Minibinder design against a Bacillaceae 8-oxo-dGTP diphosphatase

Target sequence: MYSQTLCFLMKEDKLLMLNRNRAPGRGLWNGVGGKMEEEEDRTQCVIREVEEETGITIDPSEFIYKGIVEWEVEEKYADGMYIYFVCLPDDFHYPTPLKVDEGILEWKRKSWLLEERNPGVGGMIPYYLPNVLQEPSVIRHKFIVHNEQVTRYEYFKMEEQLYKRDQ

Starting binder, 82 residues: GFMGLLKKSFEDLTPDERMELVDVATEMKKKVDAGDPAVDPDFLAQFEALMDYLSDNYDQFMLFFIENEKFESVEKLKDLFN

Structure prediction before any mutation:
Amino acid sequence: MYSQTLCFLMKEDKLLMLNRNRAPGRGLWNGVGGKMEEEEDRTQCVIREVEEETGITIDPSEFIYKGIVEWEVEEKYADGMYIYFVCLPDDFHYPTPLKVDEGILEWKRKSWLLEERNPGVGGMIPYYLPNVLQEPSVIRHKFIVHNEQVTRYEYFKMEEQLYKRDQ
Amino acid sequence: GFMGLLKKSFEDLTPDERMELVDVATEMKKKVDAGDPAVDPDFLAQFEALMDYLSDNYDQFMLFFIENEKFESVEKLKDLFN
């Protein structure tokens, strides 16, 4: 069971991205999210974190669970996060750039975020984000990291009954 | 004081000093979160300086702790930036 969530909010061809002002991932564009609180499940966490970081309150039914990103570091330490997606109405009004406590929120074009070797995003996003945006199935993404570099990536579809039991 | 340690580069810190900085930050955060009367403007300024140092060197601290199997320190560092 992983202890954090990450959510990508999309309107038309743009994602609402957070450029974080502190570690981990300082200065990089990422989704919104954070660590689960005690007695909080992953769905409660993602709803709370989206509201806290953006001020947007989203009906729980609008969150689409996209699966898991997990990584192993130096063959000694493993971690991961639950990934969610929200498709906002085309007329949703949310002006950016917007300074928040956690950094700067800004609408970023999908095409820019998906550019090969984009230095504005972390090393894992280019591998898994295409599936978050395009793949209807729930996916487990697996990374091996050495010296802060992704050295192996693989992914596979998750069986529906495994993720619906939601631990 | 730990403030003198913040003048060193990460590479110049000893293993014990690296663990000490994370332990001190953890204890200071507990006092801030609890509203401890010892938390005054000097305390907060020192806490923020330490947090900035840890943030600036986050990946180096994490890699050091992982490679040396200091997993309690890994979790402490993650919790500081939760």

The site on the diphosphatase includes strand residues Q4, R20, K35, V73, K76, Y77 and D79, and loop residues R22, A23, P24, R26, E74, N147 and E148. The binder meets it with helices 3 and 4, the loop between them and its C-terminus.

All structures here are predicted, and every binding outcome is computed from them rather than measured. Each mutant is made from the baseline, the best design up to that point, and compared with it.

E48R gives a large predicted loss. In helix 3, the binder's E48 forms a salt bridge with target R22, while the mutant has no reliable docking. Reversing the charge probably turns attraction into repulsion.

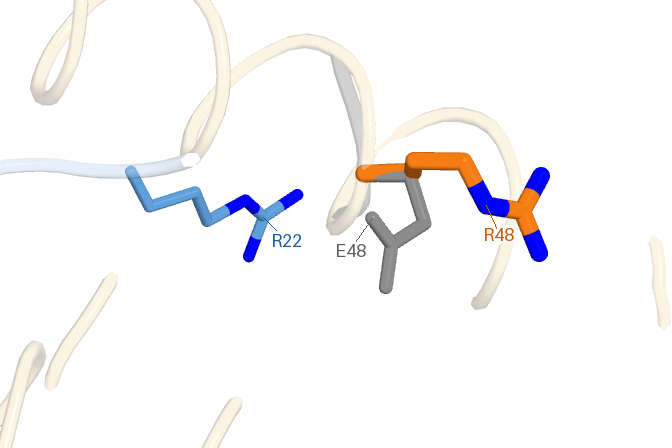
E48R overlaid on the baseline pose near target R22, with the old side chain gray, the new one orange and target residues blue. Here and below, any dashes link polar atoms that lie close in one sampled model; some don't hold up in repeat predictions, and the text doesn't count them.

N82I is more likely to bind, by the model, and becomes the baseline. The binder's C-terminal asparagine lies against target K35, whereas isoleucine rests on target P24. A nonpolar side chain plausibly suits the proline ring, enough to outweigh binder F71 losing touch with target K76.

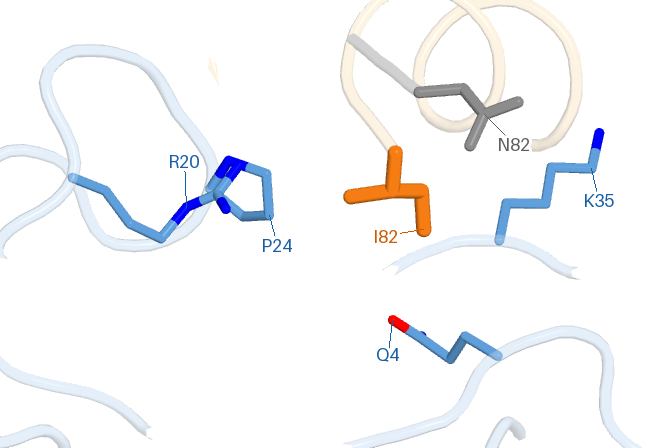
N82I with target Q4, R20, P24 and K35.

With E48Q, the predicted loss is large. Glutamine keeps roughly glutamate's shape but cannot form the salt bridge to target R22, and no dependable complex emerges. Taken with E48R, this suggests that the negative charge itself matters.

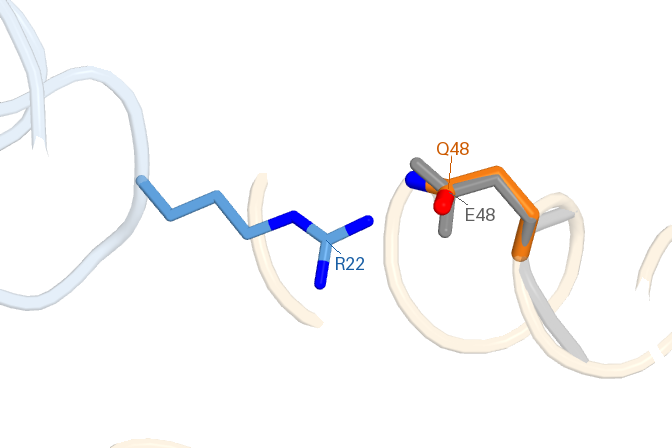
E48Q overlaid on the baseline pose near target R22.

I82E is less likely to bind, by the model. Glutamate leaves target P24 and lies against target K35, with no salt bridge despite their opposite charges. Giving up the nonpolar contact is the likely cost.

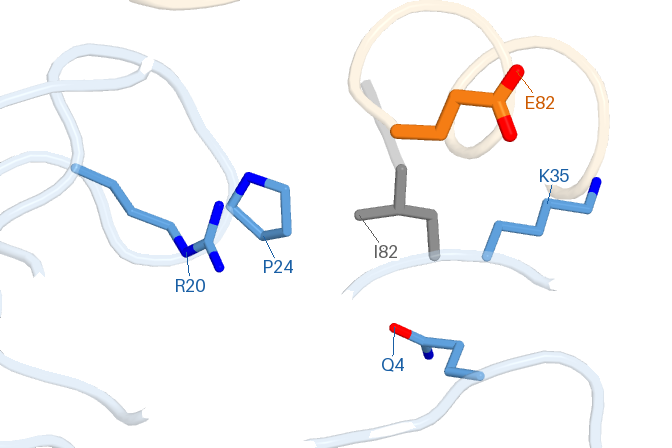
I82E with target Q4, R20, P24 and K35.

Y58I brings a large predicted loss. The binder's Y58, in helix 3, covers target A23 and P24, and with isoleucine the docking becomes uncertain. Being hydrophobic seems insufficient here, perhaps because a shorter, branched side chain lacks the ring's reach and flat face.

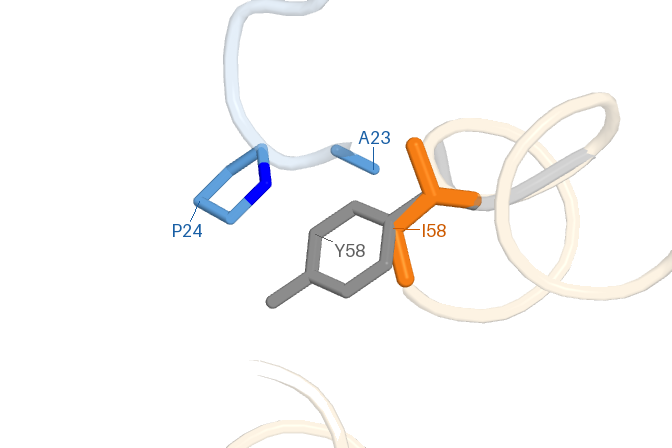
Y58I overlaid on the baseline pose near target A23 and P24.

D56T is much less likely to bind, by the model. The replacement removes a salt bridge from helix 3 to target R26, and the mutant cannot be placed with confidence. Threonine is uncharged and also favors helices poorly, so either property could contribute.

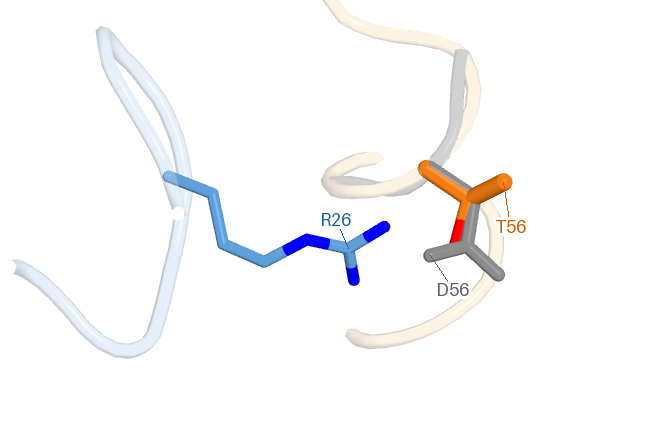
D56T overlaid on the baseline pose near target R26.

E20Q leaves predicted binding about the same and is not kept. Neither side chain at this helix 2 position holds a contact with the target, which may explain the tolerance. Elsewhere, binder I82 picks up target Q4, to no evident benefit.

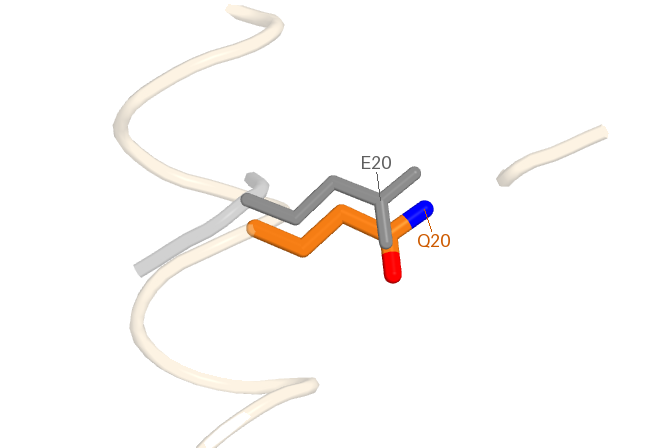
E20Q, with no target residue close enough to draw.

For E69P, the model predicts a large loss. The binder's E69, in the loop between helices 3 and 4, only grazes target K76 in this baseline, yet the mutant has no convincing docking. So faint a contact hardly explains the result; proline may instead distort the loop that positions the helices.

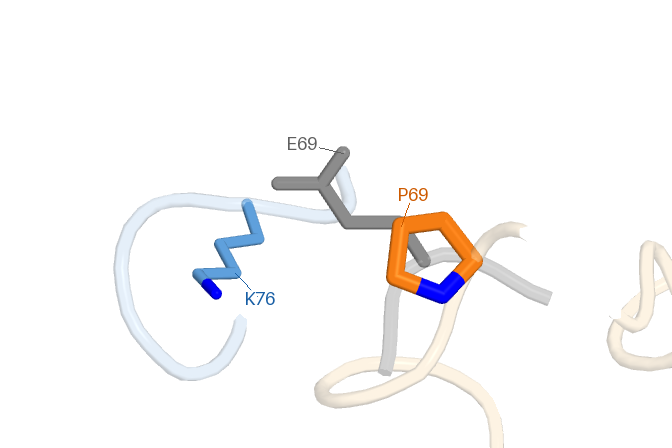
E69P overlaid on the baseline pose near target K76.

F81N also produces a large predicted loss. At the end of helix 4, the binder's F81 sits against target R22 and A23. With small, polar asparagine the complex is no longer well defined, possibly because hydrophobic bulk is needed there.

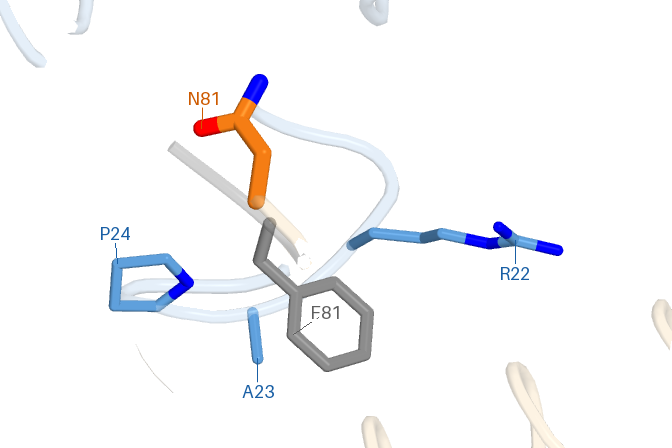
F81N overlaid on the baseline pose near target R22, A23 and P24.

V74S makes binding much less likely, by the model. The binder's V74, in helix 4, leans on the ring of target Y77, and the serine mutant finds no trustworthy placement. Serine probably offers the ring too little nonpolar surface.

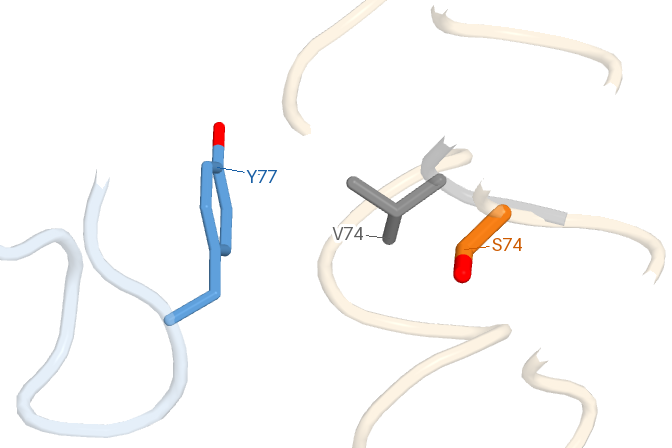
V74S with target Y77.

F81L makes no real difference to predicted binding, and F81 stays. Leucine gives up the packing against target R22 and A23, but a backbone hydrogen bond to target R20 appears, and binder I82 reaches target Q4. Set beside F81N, this suggests that position 81 needs a sizeable hydrophobic residue, though not necessarily a ring.

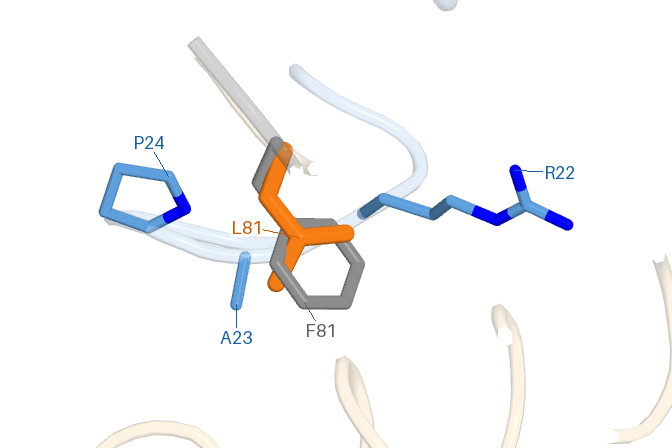
F81L with target R22, A23 and P24.

S73Q yields a predicted gain and joins N82I in the baseline. Neither serine nor glutamine at this helix 4 position keeps contact with the target, so any effect is presumably indirect. Binder F71 regains target K76 and binder I82 adds target Q4, although the latter also occurs in mutants that gain nothing. Glutamine favors helices more than serine does and may steady helix 4.

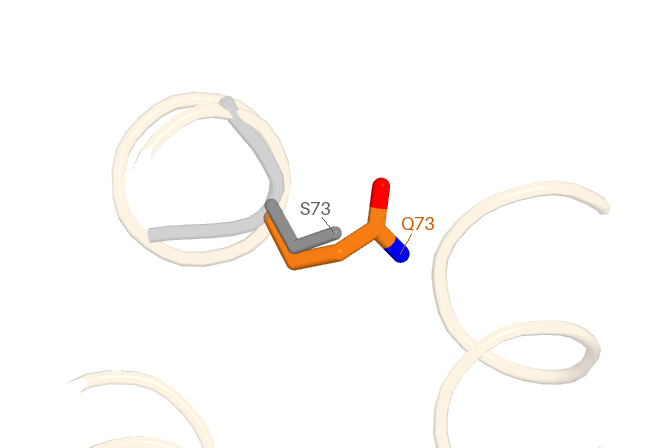
S73Q, with no target residue close enough to draw.

I82N, which restores the starting residue, is a large predicted loss. In this baseline, isoleucine touches target Q4, P24 and K35. Asparagine retains only K35, and binder F71 slips off target K76. The result supports the value of nonpolar packing at the C-terminus.

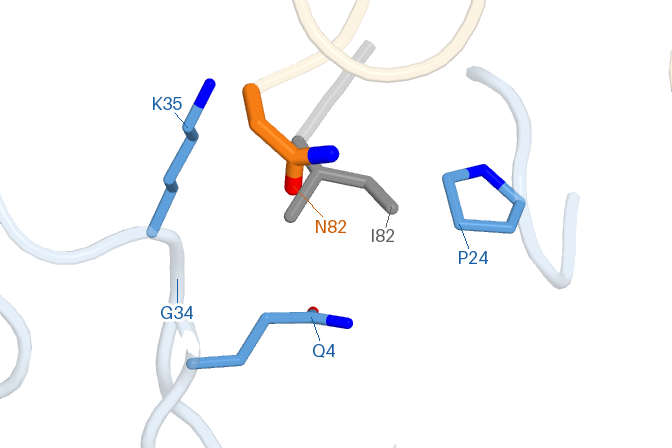
I82N with target Q4, P24, G34 and K35.

I82H is far less likely to bind, by the model. Isoleucine's fit among target Q4, P24 and K35 gives way to an uncertain docking. Histidine has bulk, but its flat, polar ring is apparently a poor substitute for an aliphatic side chain.

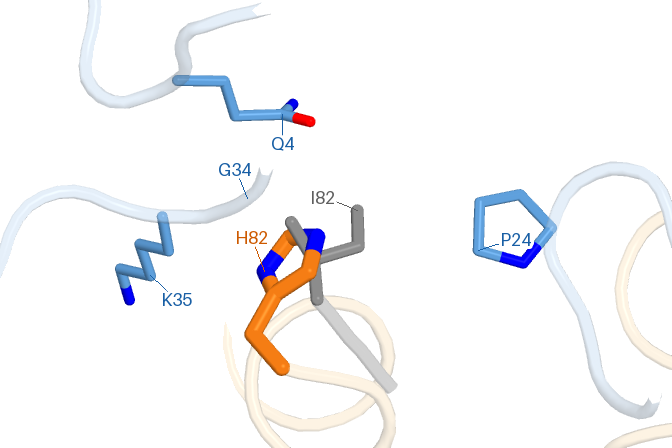
I82H overlaid on the baseline pose near target Q4, P24, G34 and K35.

After L63H, predicted binding is essentially unchanged, and L63 stays. Both side chains at this helix 3 position lie against target E74. That contact seems undemanding, perhaps because the partner is itself polar.

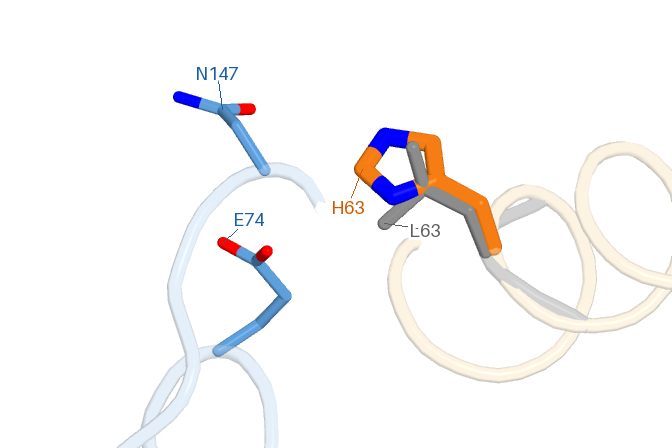
L63H with target E74 and N147.

Y58K leads to a large predicted loss. The tyrosine's packing over target A23 and P24 is removed, and the model cannot settle on a complex. Lysine is long but flexible and charged; like isoleucine, it lacks the broad ring that this patch appears to favor.

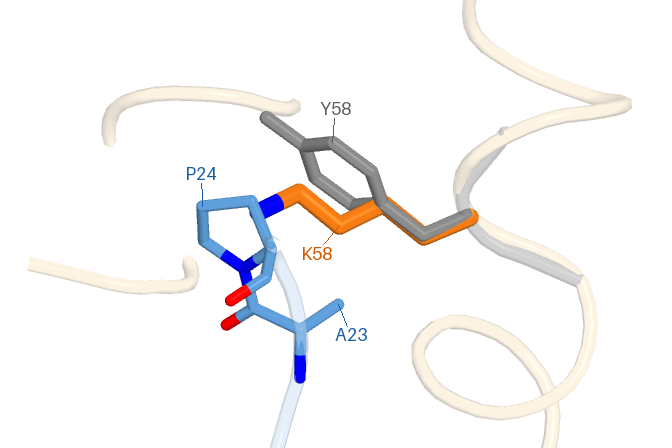
Y58K overlaid on the baseline pose near target A23 and P24.

E67R is a predicted gain and is carried into the baseline. The binder's E67, in helix 3, places a negative charge close to target E74. Arginine instead packs against E74, forms a salt bridge with it and hydrogen bonds to target N147, while the backbone hydrogen bond to target K76 persists. Exchanging repulsion for attraction probably accounts for much of the gain.

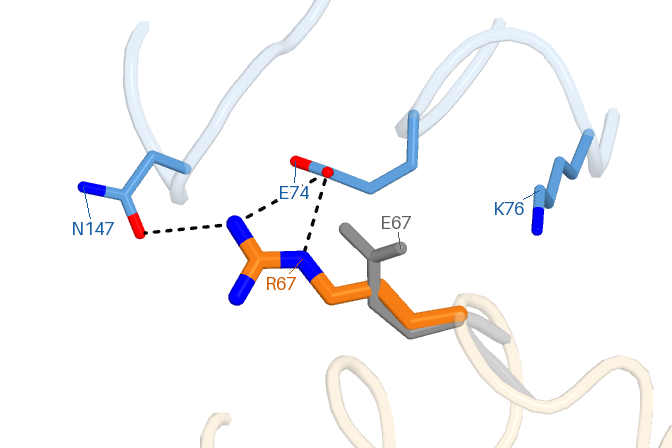
E67R with target E74, K76 and N147.

S55D comes out about level in predicted binding and is not kept. The binder's S55, in helix 3, touches target R22 and hydrogen bonds to the backbone of target A23. Aspartate preserves both and adds packing and a salt bridge with target R26. The contacts do not explain the lack of gain, though R26 already has an acidic partner in binder D56.

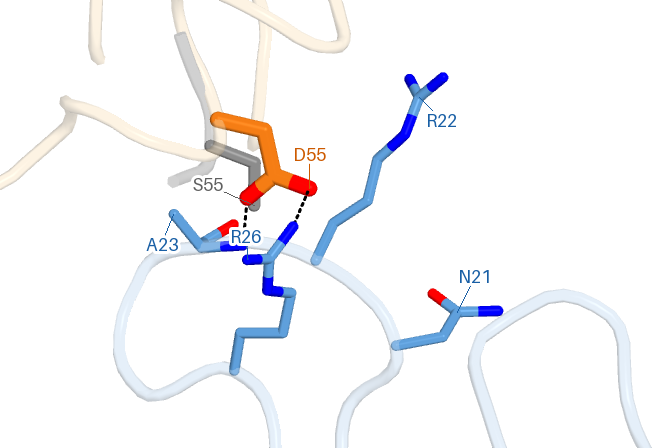
S55D with target N21, R22, A23 and R26.

The best design overall carries N82I, S73Q and E67R. By the model, it is far more likely to bind than the starting binder, and its interface is predicted with confidence.

Final sequence: GFMGLLKKSFEDLTPDERMELVDVATEMKKKVDAGDPAVDPDFLAQFEALMDYLSDNYDQFMLFFIRNEKFEQVEKLKDLFI

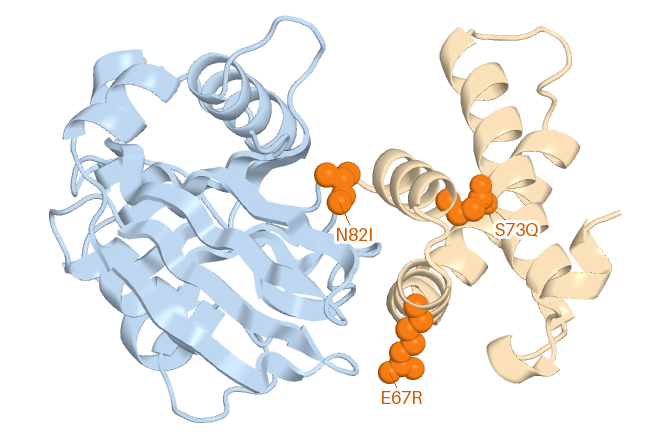
The final complex, with the target pale blue, the binder pale orange and side chains that differ from the start as orange spheres.

For this target, the predictions favor matched charges along helix 3: acidic binder residues at 48 and 56 for target R22 and R26, and arginine at 67 for target E74. They also favor nonpolar packing, with tyrosine at 58 over target A23 and P24, valine at 74 against target Y77, phenylalanine or leucine at 81, and isoleucine at 82 among target Q4, P24 and K35. Glutamine is preferred to serine at 73, while 20, 55 and 63 each tolerate the replacement tried.

Other contacts in the final model are untested by replacement. These include binder I66, F71, E75 and K78 around target Y77, and salt bridges from binder D52 to target R26, binder K78 to target D79, and binder D79 to target K35. Binder D59 still sits near the like charge of target E148.

The predictions argue against removing the negative charge at binder positions 48 or 56, losing the ring at 58, placing proline at 69, or putting polar side chains at 74, 81 or 82.